The target is a YbaK/aminoacyl-tRNA synthetase-associated domain-containing protein from Burkholderiaceae.

Target sequence: MLGKNDVLKLLEDEGIQFSCEEHAPVLNMEASGMLALSLVGARCKNLLLQDKRGHYFLVVTRPEKSLDLSAVSETLGCKRLSFASADKLFELLGIRAGSLSPLGLVNDEAGHVRLVMDLDLYGESTFLFHPHVNNASVSLSRSGLDSFLRSIEHPADWLPLAARSPE

Starting minibinder sequence: MTREERKRRFEEVLEEKLLEAYLVIMNEYFDDAFDVVLDARNEEDEDEVLIMFAQFGYPMTREKLREIIEAIR

Here is the predicted structure of the unmutated complex.
């Protein structure tokens, strides 16, 4: 399984521009007064979901958007989405809990994980992702993300994802 | 309580009693965590909540989960 330095080297070898900033682990970010992070980019929420038949989905959406998983399952053409275990996350992608991002798909050589990007993110020019660890962040342009996904043969499905209604 | 009052209570309980869980979920997962905890009705639902917290980086225990549920009902 490829780690942080391996994925950063892949970005370099593919000629993909990125910036990487090391910082305190995720669990300490709020205690440090939120985000002395100097990198520019949209923060994303990354969920590893599974259906009853053993299909896996990496769903990427806005942090403040709570997904209606029932409606999302209809959009994805599957039934009964639930969260994959942290053990399954590590088994599939070599990623510890809290560090999931599309960069982890470099370890999905068999193509078991379908990447789903929320259309709400489509207009973002730059993204922030964890590079397999929760104490660093990578800034990638939209074209950089597209190039990365092409290089690992993991195209994204850009889909409208329904939010849960308040109440 | 209203949903907003329950959500504020959820945050308060995490911040005061389960700070590590709070720090793990606060950045990106807070609303998902709240929604799934609020909807839990039985042990099968609780199992899904425990799995979710573990994926987010905090391996919640059933005992702590039940304390949170009681605090926000």

All structures and binding outcomes described here are computed predictions rather than measurements.

## Trial 1: Asp35Leu

What happens when Asp35Leu replaces an acid with a hydrophobic side chain in the binder's third helix? The variant scores below the starting design, which remains the parent sequence, the best design so far and the basis for the next mutation. Neither design can be placed reliably on the target, so contacts cannot explain the difference.

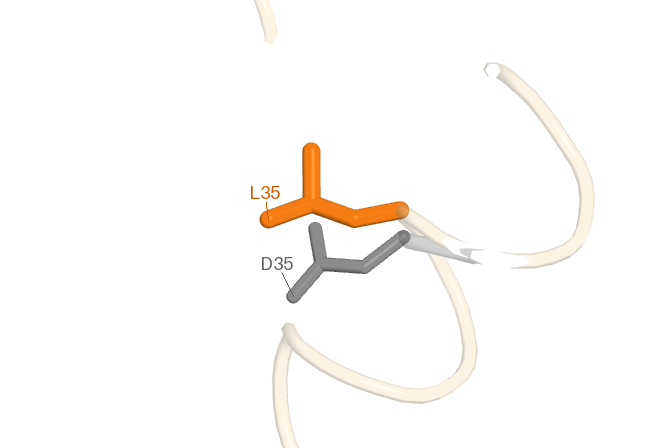
Asp35Leu, with the old binder laid onto the new pose and no target residue near enough to draw; close-ups show the old side chain in gray, the new in orange and any target residues in blue. Only one of the repeated predictions is pictured each time, with dashes for its possible hydrogen bonds; the text goes by what most predictions agree on, which may be fewer bonds.

## Trial 2: Asp31Asn

Does Asp31Asn, which trades an acid in the same helix for its neutral amide, make a difference? The predicted effect is positive, and the mutation is carried forward. The binder now has a credible pose, with Asn31 at the edge of the target's Glu64 and Ser66. Removing a negative charge beside Glu64 may relieve repulsion while preserving the side chain's size and polarity.

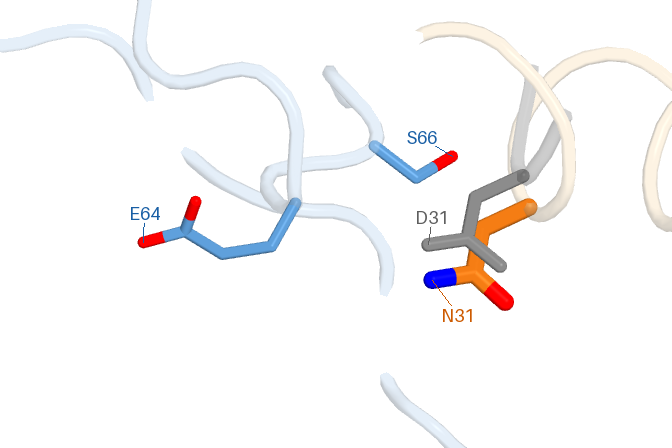
Asp31Asn, shown with the target's Glu64 and Ser66.

## Trial 3: Phe56Val

How does the binder's fourth helix respond to the smaller side chain of Phe56Val? This variant scores below the parent sequence and is set aside. Phe56 rests against the target's Leu47 and Phe83, whereas with valine the binder's placement becomes uncertain. Valine is also hydrophobic, but it is probably too short to reach this patch.

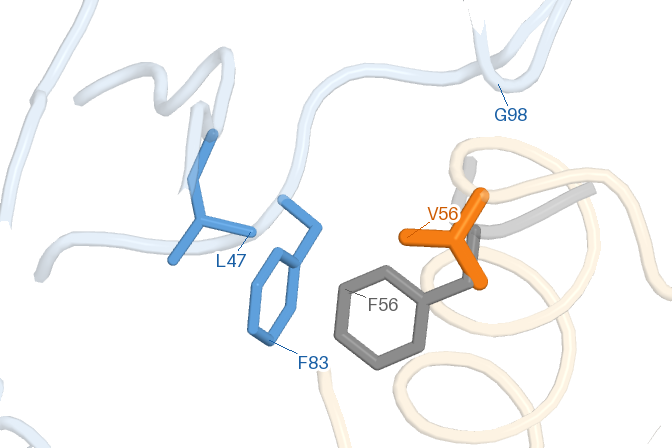
Phe56Val, with Leu47, Phe83 and Gly98 of the target.

## Trial 4: Arg3Tyr

What does Arg3Tyr do near the beginning of the binder's first helix? It scores above the parent sequence and takes its place. Arg3 lies against the target's last residue, Glu167, while Tyr3 meets the neighboring Pro166. Aromatic rings often stack well on proline, which may be worth more here than a positive charge beside an acidic chain end.

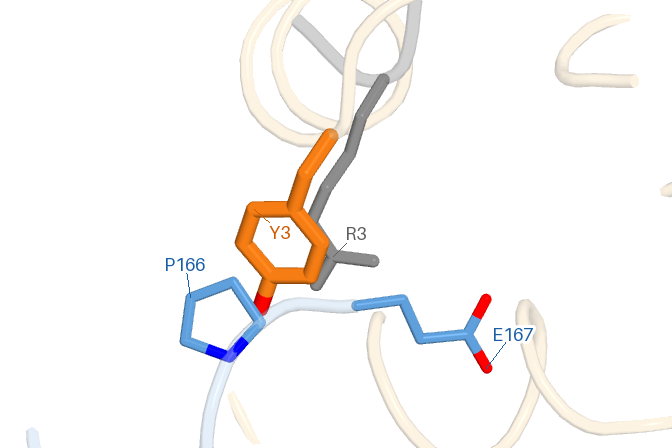
Arg3Tyr, alongside the target's Pro166 and Glu167.

## Trial 5: Lys7Arg

Does it matter which basic residue sits one turn along that helix, as tested by Lys7Arg? The predicted effect is negative, so lysine stays. Neither side chain makes lasting contact with the target, and the interface offers no explanation for this result.

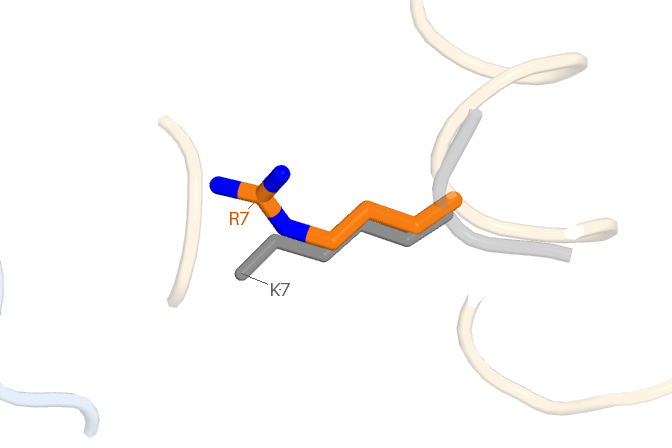
Lys7Arg, with no target residue close enough to be drawn.

## Trial 6: Gly57Pro

What follows when Gly57Pro stiffens the loop after the binder's fourth helix? The design scores far below the parent sequence, and glycine is retained. Gly57 brushes the target's Ala97 and Gly98, but the proline variant has no dependable pose. Glycine can adopt backbone angles that proline's ring forbids, so the mutation may distort the loop or crowd its approach to the target.

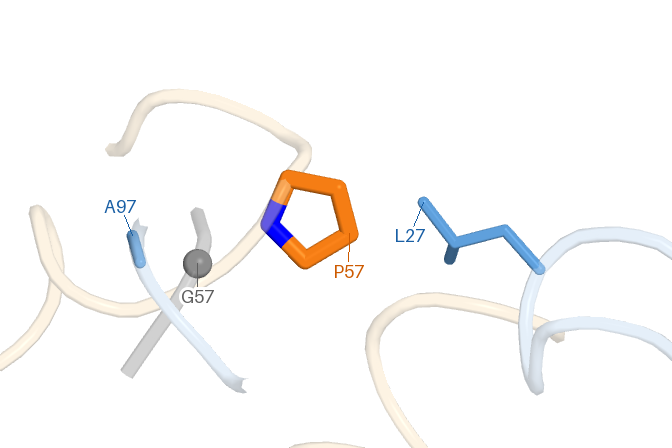
Gly57Pro, with the variant laid onto the earlier design's pose and the target's Leu27 and Ala97 drawn.

## Trial 7: Leu38Phe

How does Leu38Phe, which adds an aromatic ring to the binder's third helix, compare? Its predicted effect is positive, and Phe38 joins the parent sequence. Both leucine and phenylalanine only graze the target's Arg164, while elsewhere a backbone hydrogen bond appears between the binder's Asn27 and the target's Arg43. A ring can interact favorably with arginine's charge, but so slight a contact leaves the reason uncertain.

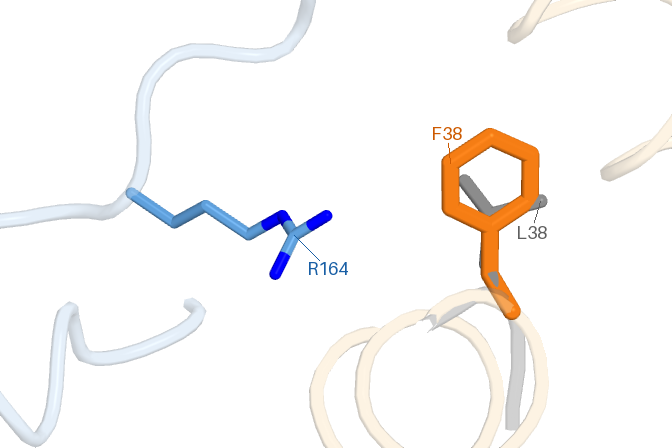
Leu38Phe, next to the target's Arg164.

## Trial 8: Asp32Gln

What comes of Asp32Gln, which puts a longer, neutral side chain in the binder's third helix? The variant scores far above the parent sequence and replaces it.

Asp32 sits against the target's Lys45 and forms a salt bridge with it. Gln32 gives up that charge pair but still touches Lys45, extends to the target's Ser66 and Leu67, and hydrogen bonds to the backbone of Leu67. Elsewhere, the bond from the binder's Asn27 to the target's Arg43 disappears. The broader fit and new backbone bond appear to outweigh both losses.

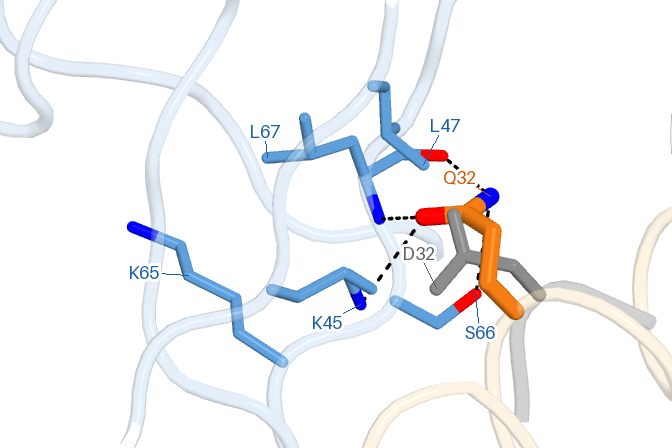
Asp32Gln, among the target's Lys45, Leu47, Lys65, Ser66 and Leu67.

## Trial 9: Met26Phe

Does extra bulk in the binder's second helix, from Met26Phe, change the prediction? The two designs score about the same, and the parent sequence keeps methionine. Met26 lies against the target's Gly33, whereas Phe26 only skims Ser32. Neither contact with this target loop seems to count for much.

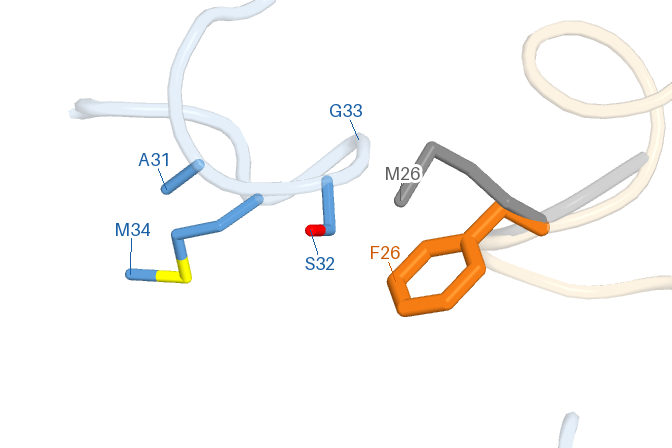
Met26Phe, with target residues Ala31, Ser32, Gly33 and Met34.

## Trial 10: Tyr3Phe

What if Tyr3Phe removes the hydroxyl from the ring in the binder's first helix? The predicted effect is negative, and Tyr3 stays. Tyrosine rests on the target's Pro166, but phenylalanine holds no consistent contact. An aromatic ring alone therefore seems insufficient. The hydroxyl may help position it, although no hydrogen bond is seen that would confirm this.

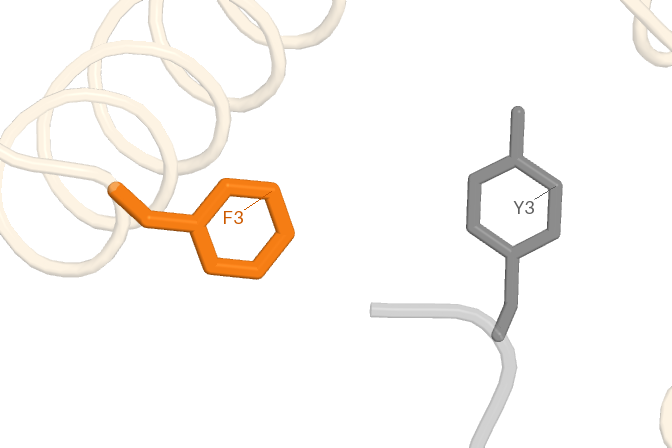
Tyr3Phe, with the old binder laid onto the new pose and no target residue near enough to show.

## Trial 11: Gln32His

How does the binder fare when Gln32His exchanges an amide for a polar ring? It scores far below the parent sequence, which keeps glutamine. His32 preserves the contacts with the target's Lys45 and Leu67, including the backbone hydrogen bond, and it loses Ser66 while reaching Leu69 and Phe83. These contacts do not readily explain so large a drop. The rigid ring may fit awkwardly, or the loss of Ser66 may matter.

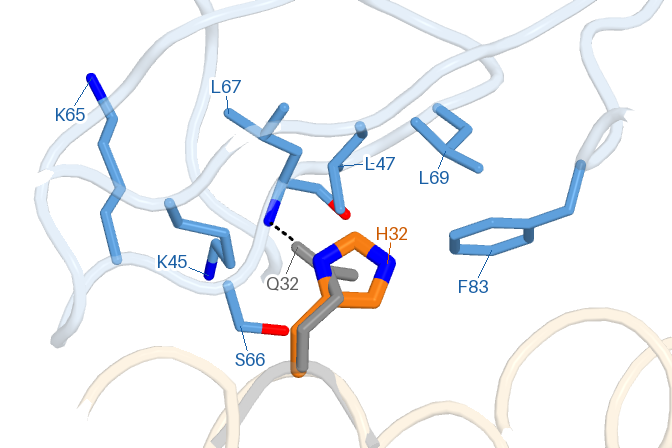
Gln32His, with target residues including Lys45, Ser66, Leu67, Leu69 and Phe83.

## Trial 12: Gln32Glu

And what of Gln32Glu, which keeps glutamine's shape and adds a negative charge? The predicted effect is strongly negative, so the mutation is dropped. Where Gln32 fits against the target's Lys45, Ser66 and Leu67, glutamate leaves the binder without a trustworthy pose. Lys45 might look like an inviting partner, but a charged group is costly to strip of water and may be repelled by backbone oxygens around Leu67.

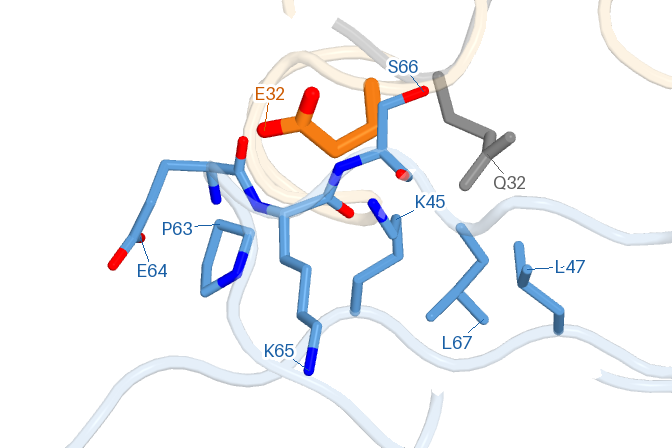
Gln32Glu, with the variant laid onto the earlier design's pose, near target residues including Lys45, Glu64, Ser66 and Leu67.

## Trial 13: Phe56Ile

Where does Phe56Ile, a branched side chain in the binder's fourth helix, leave the design? It scores about level with the parent sequence, and Phe56 is kept. Phenylalanine presses against the target's Leu47 and Phe83, while isoleucine makes only light contact with Leu47, Ala97 and Gly98. Elsewhere, the binder's Glu28 gains contact with the target's Cys44, and the binder's Glu48 loses contact with Phe83. Given the valine result, isoleucine's extra carbon may supply just enough hydrophobic bulk.

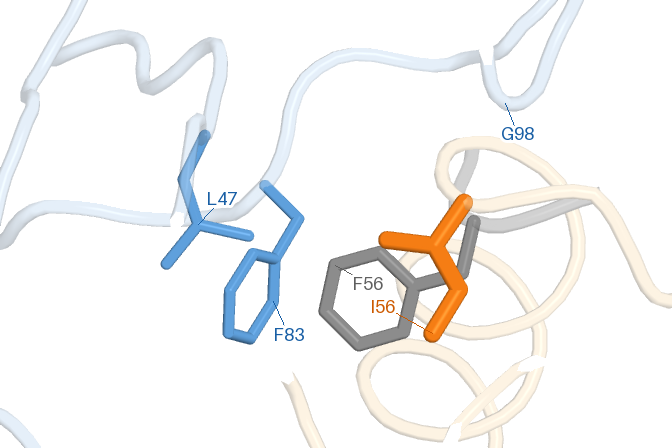
Phe56Ile, shown with the target's Leu47, Phe83 and Gly98.

## Trial 14: Gln32Met

What happens when Gln32Met makes this binder position flexible and nonpolar? The predicted effect is roughly neutral, and glutamine remains. Met32 loses the backbone hydrogen bond but keeps the target's Lys45, Ser66 and Leu67 as neighbors, adding Leu47 and Leu69. The binder's Glu28 also comes against Lys45.

Hydrophobic contact may make up for the missing bond. Glutamine and methionine are both long, flexible and uncharged, and both reach Ser66, which may be what separates them from aspartate, histidine and glutamate.

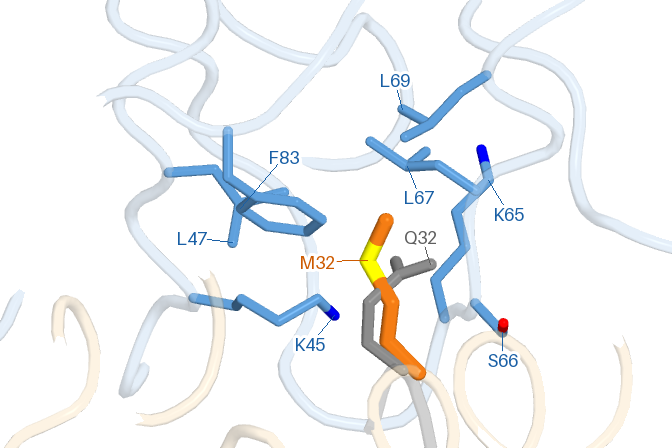
Gln32Met, with target residues including Lys45, Leu47, Ser66, Leu67 and Leu69.

## Trial 15: Glu28Tyr

How does Glu28Tyr affect the loop between the binder's second and third helices? The variant scores about the same as the parent sequence and is not carried forward. Glu28 forms a salt bridge with the target's Arg43 and touches Pro63, whereas Tyr28 lies against both without the charge pair. The ring's broad surface plausibly offsets the lost attraction.

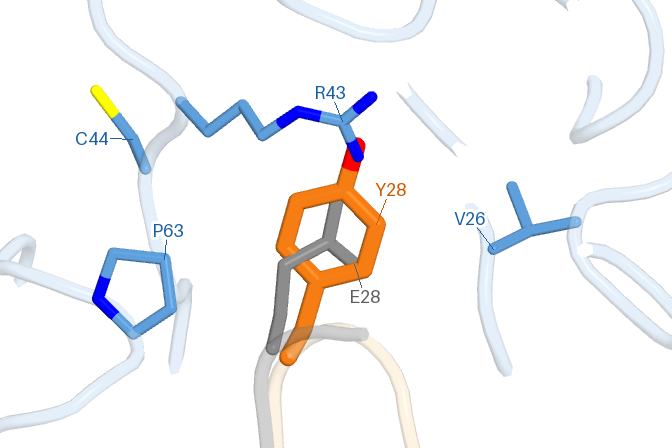
Glu28Tyr, with Val26, Arg43, Cys44 and Pro63 of the target.

## Trial 16: Met26Ala

What does trimming a side chain in the binder's second helix with Met26Ala do? The prediction is essentially unchanged, and the parent sequence stands. Met26 touches the target's Gly33, while Ala26 has no persistent partner. Together with the phenylalanine result, this suggests that the side chain contributes little.

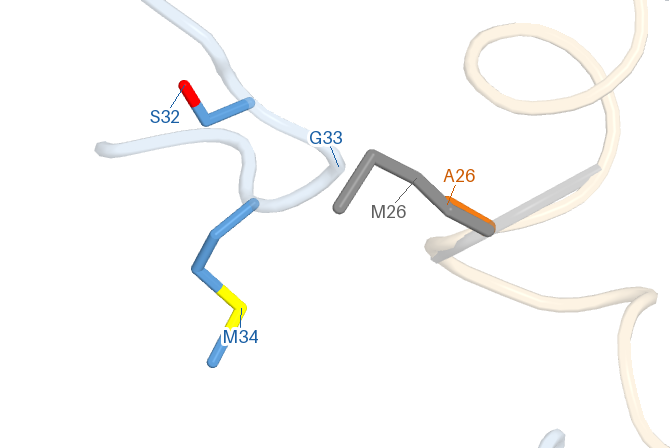
Met26Ala, with the target's Ser32, Gly33 and Met34.

## What the predictions favor

The best design overall carries Arg3Tyr + Asp31Asn + Asp32Gln + Leu38Phe. It scores far above the starting design, and its interface is predicted with confidence.

Final sequence: MTYEERKRRFEEVLEEKLLEAYLVIMNEYFNQAFDVVFDARNEEDEDEVLIMFAQFGYPMTREKLREIIEAIR

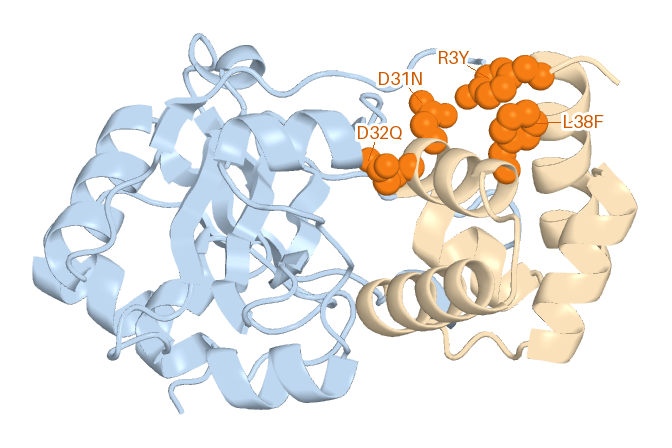
The final complex, with the target in pale blue, the binder in pale orange and the side chains of Arg3Tyr + Asp31Asn + Asp32Gln + Leu38Phe as orange spheres.

The predictions favor neutral side chains where the binder's third helix meets the target loop from Glu64 to Leu67. Position 32 brings the largest gain and does best with glutamine or methionine. Beside it, Asn31 hydrogen bonds to the backbone of the target's Glu64 in the final design. Acids have a place farther along the helix, where Asp35 and Asp39 form salt bridges with the target's Arg164, and phenylalanine is preferred to leucine at binder position 38.

In the binder's fourth helix, Glu48, Ile51, Met52 and Phe56 gather around the target's Phe83, and Gln55 hydrogen bonds to the target backbone at Leu48, Ala84 and Gly98. Of these binder positions only 56 is varied, and it favors a sizable hydrophobic residue, phenylalanine or isoleucine. Also untested are the binder's Glu20 and Val24 against the target's Leu27, Asn27 bonded to the target's Gly33, and Tyr29 against the target's Lys45 and Leu47.

Elsewhere on the binder, position 3 favors tyrosine against the target's Pro166, position 28 accepts glutamate or tyrosine, and position 26 tolerates both larger and smaller residues. The predictions argue most strongly against an acid or histidine at 32 and proline at 57. They also disfavor aspartate at 31, leucine at 35, valine at 56, arginine at 7, and arginine or phenylalanine at 3.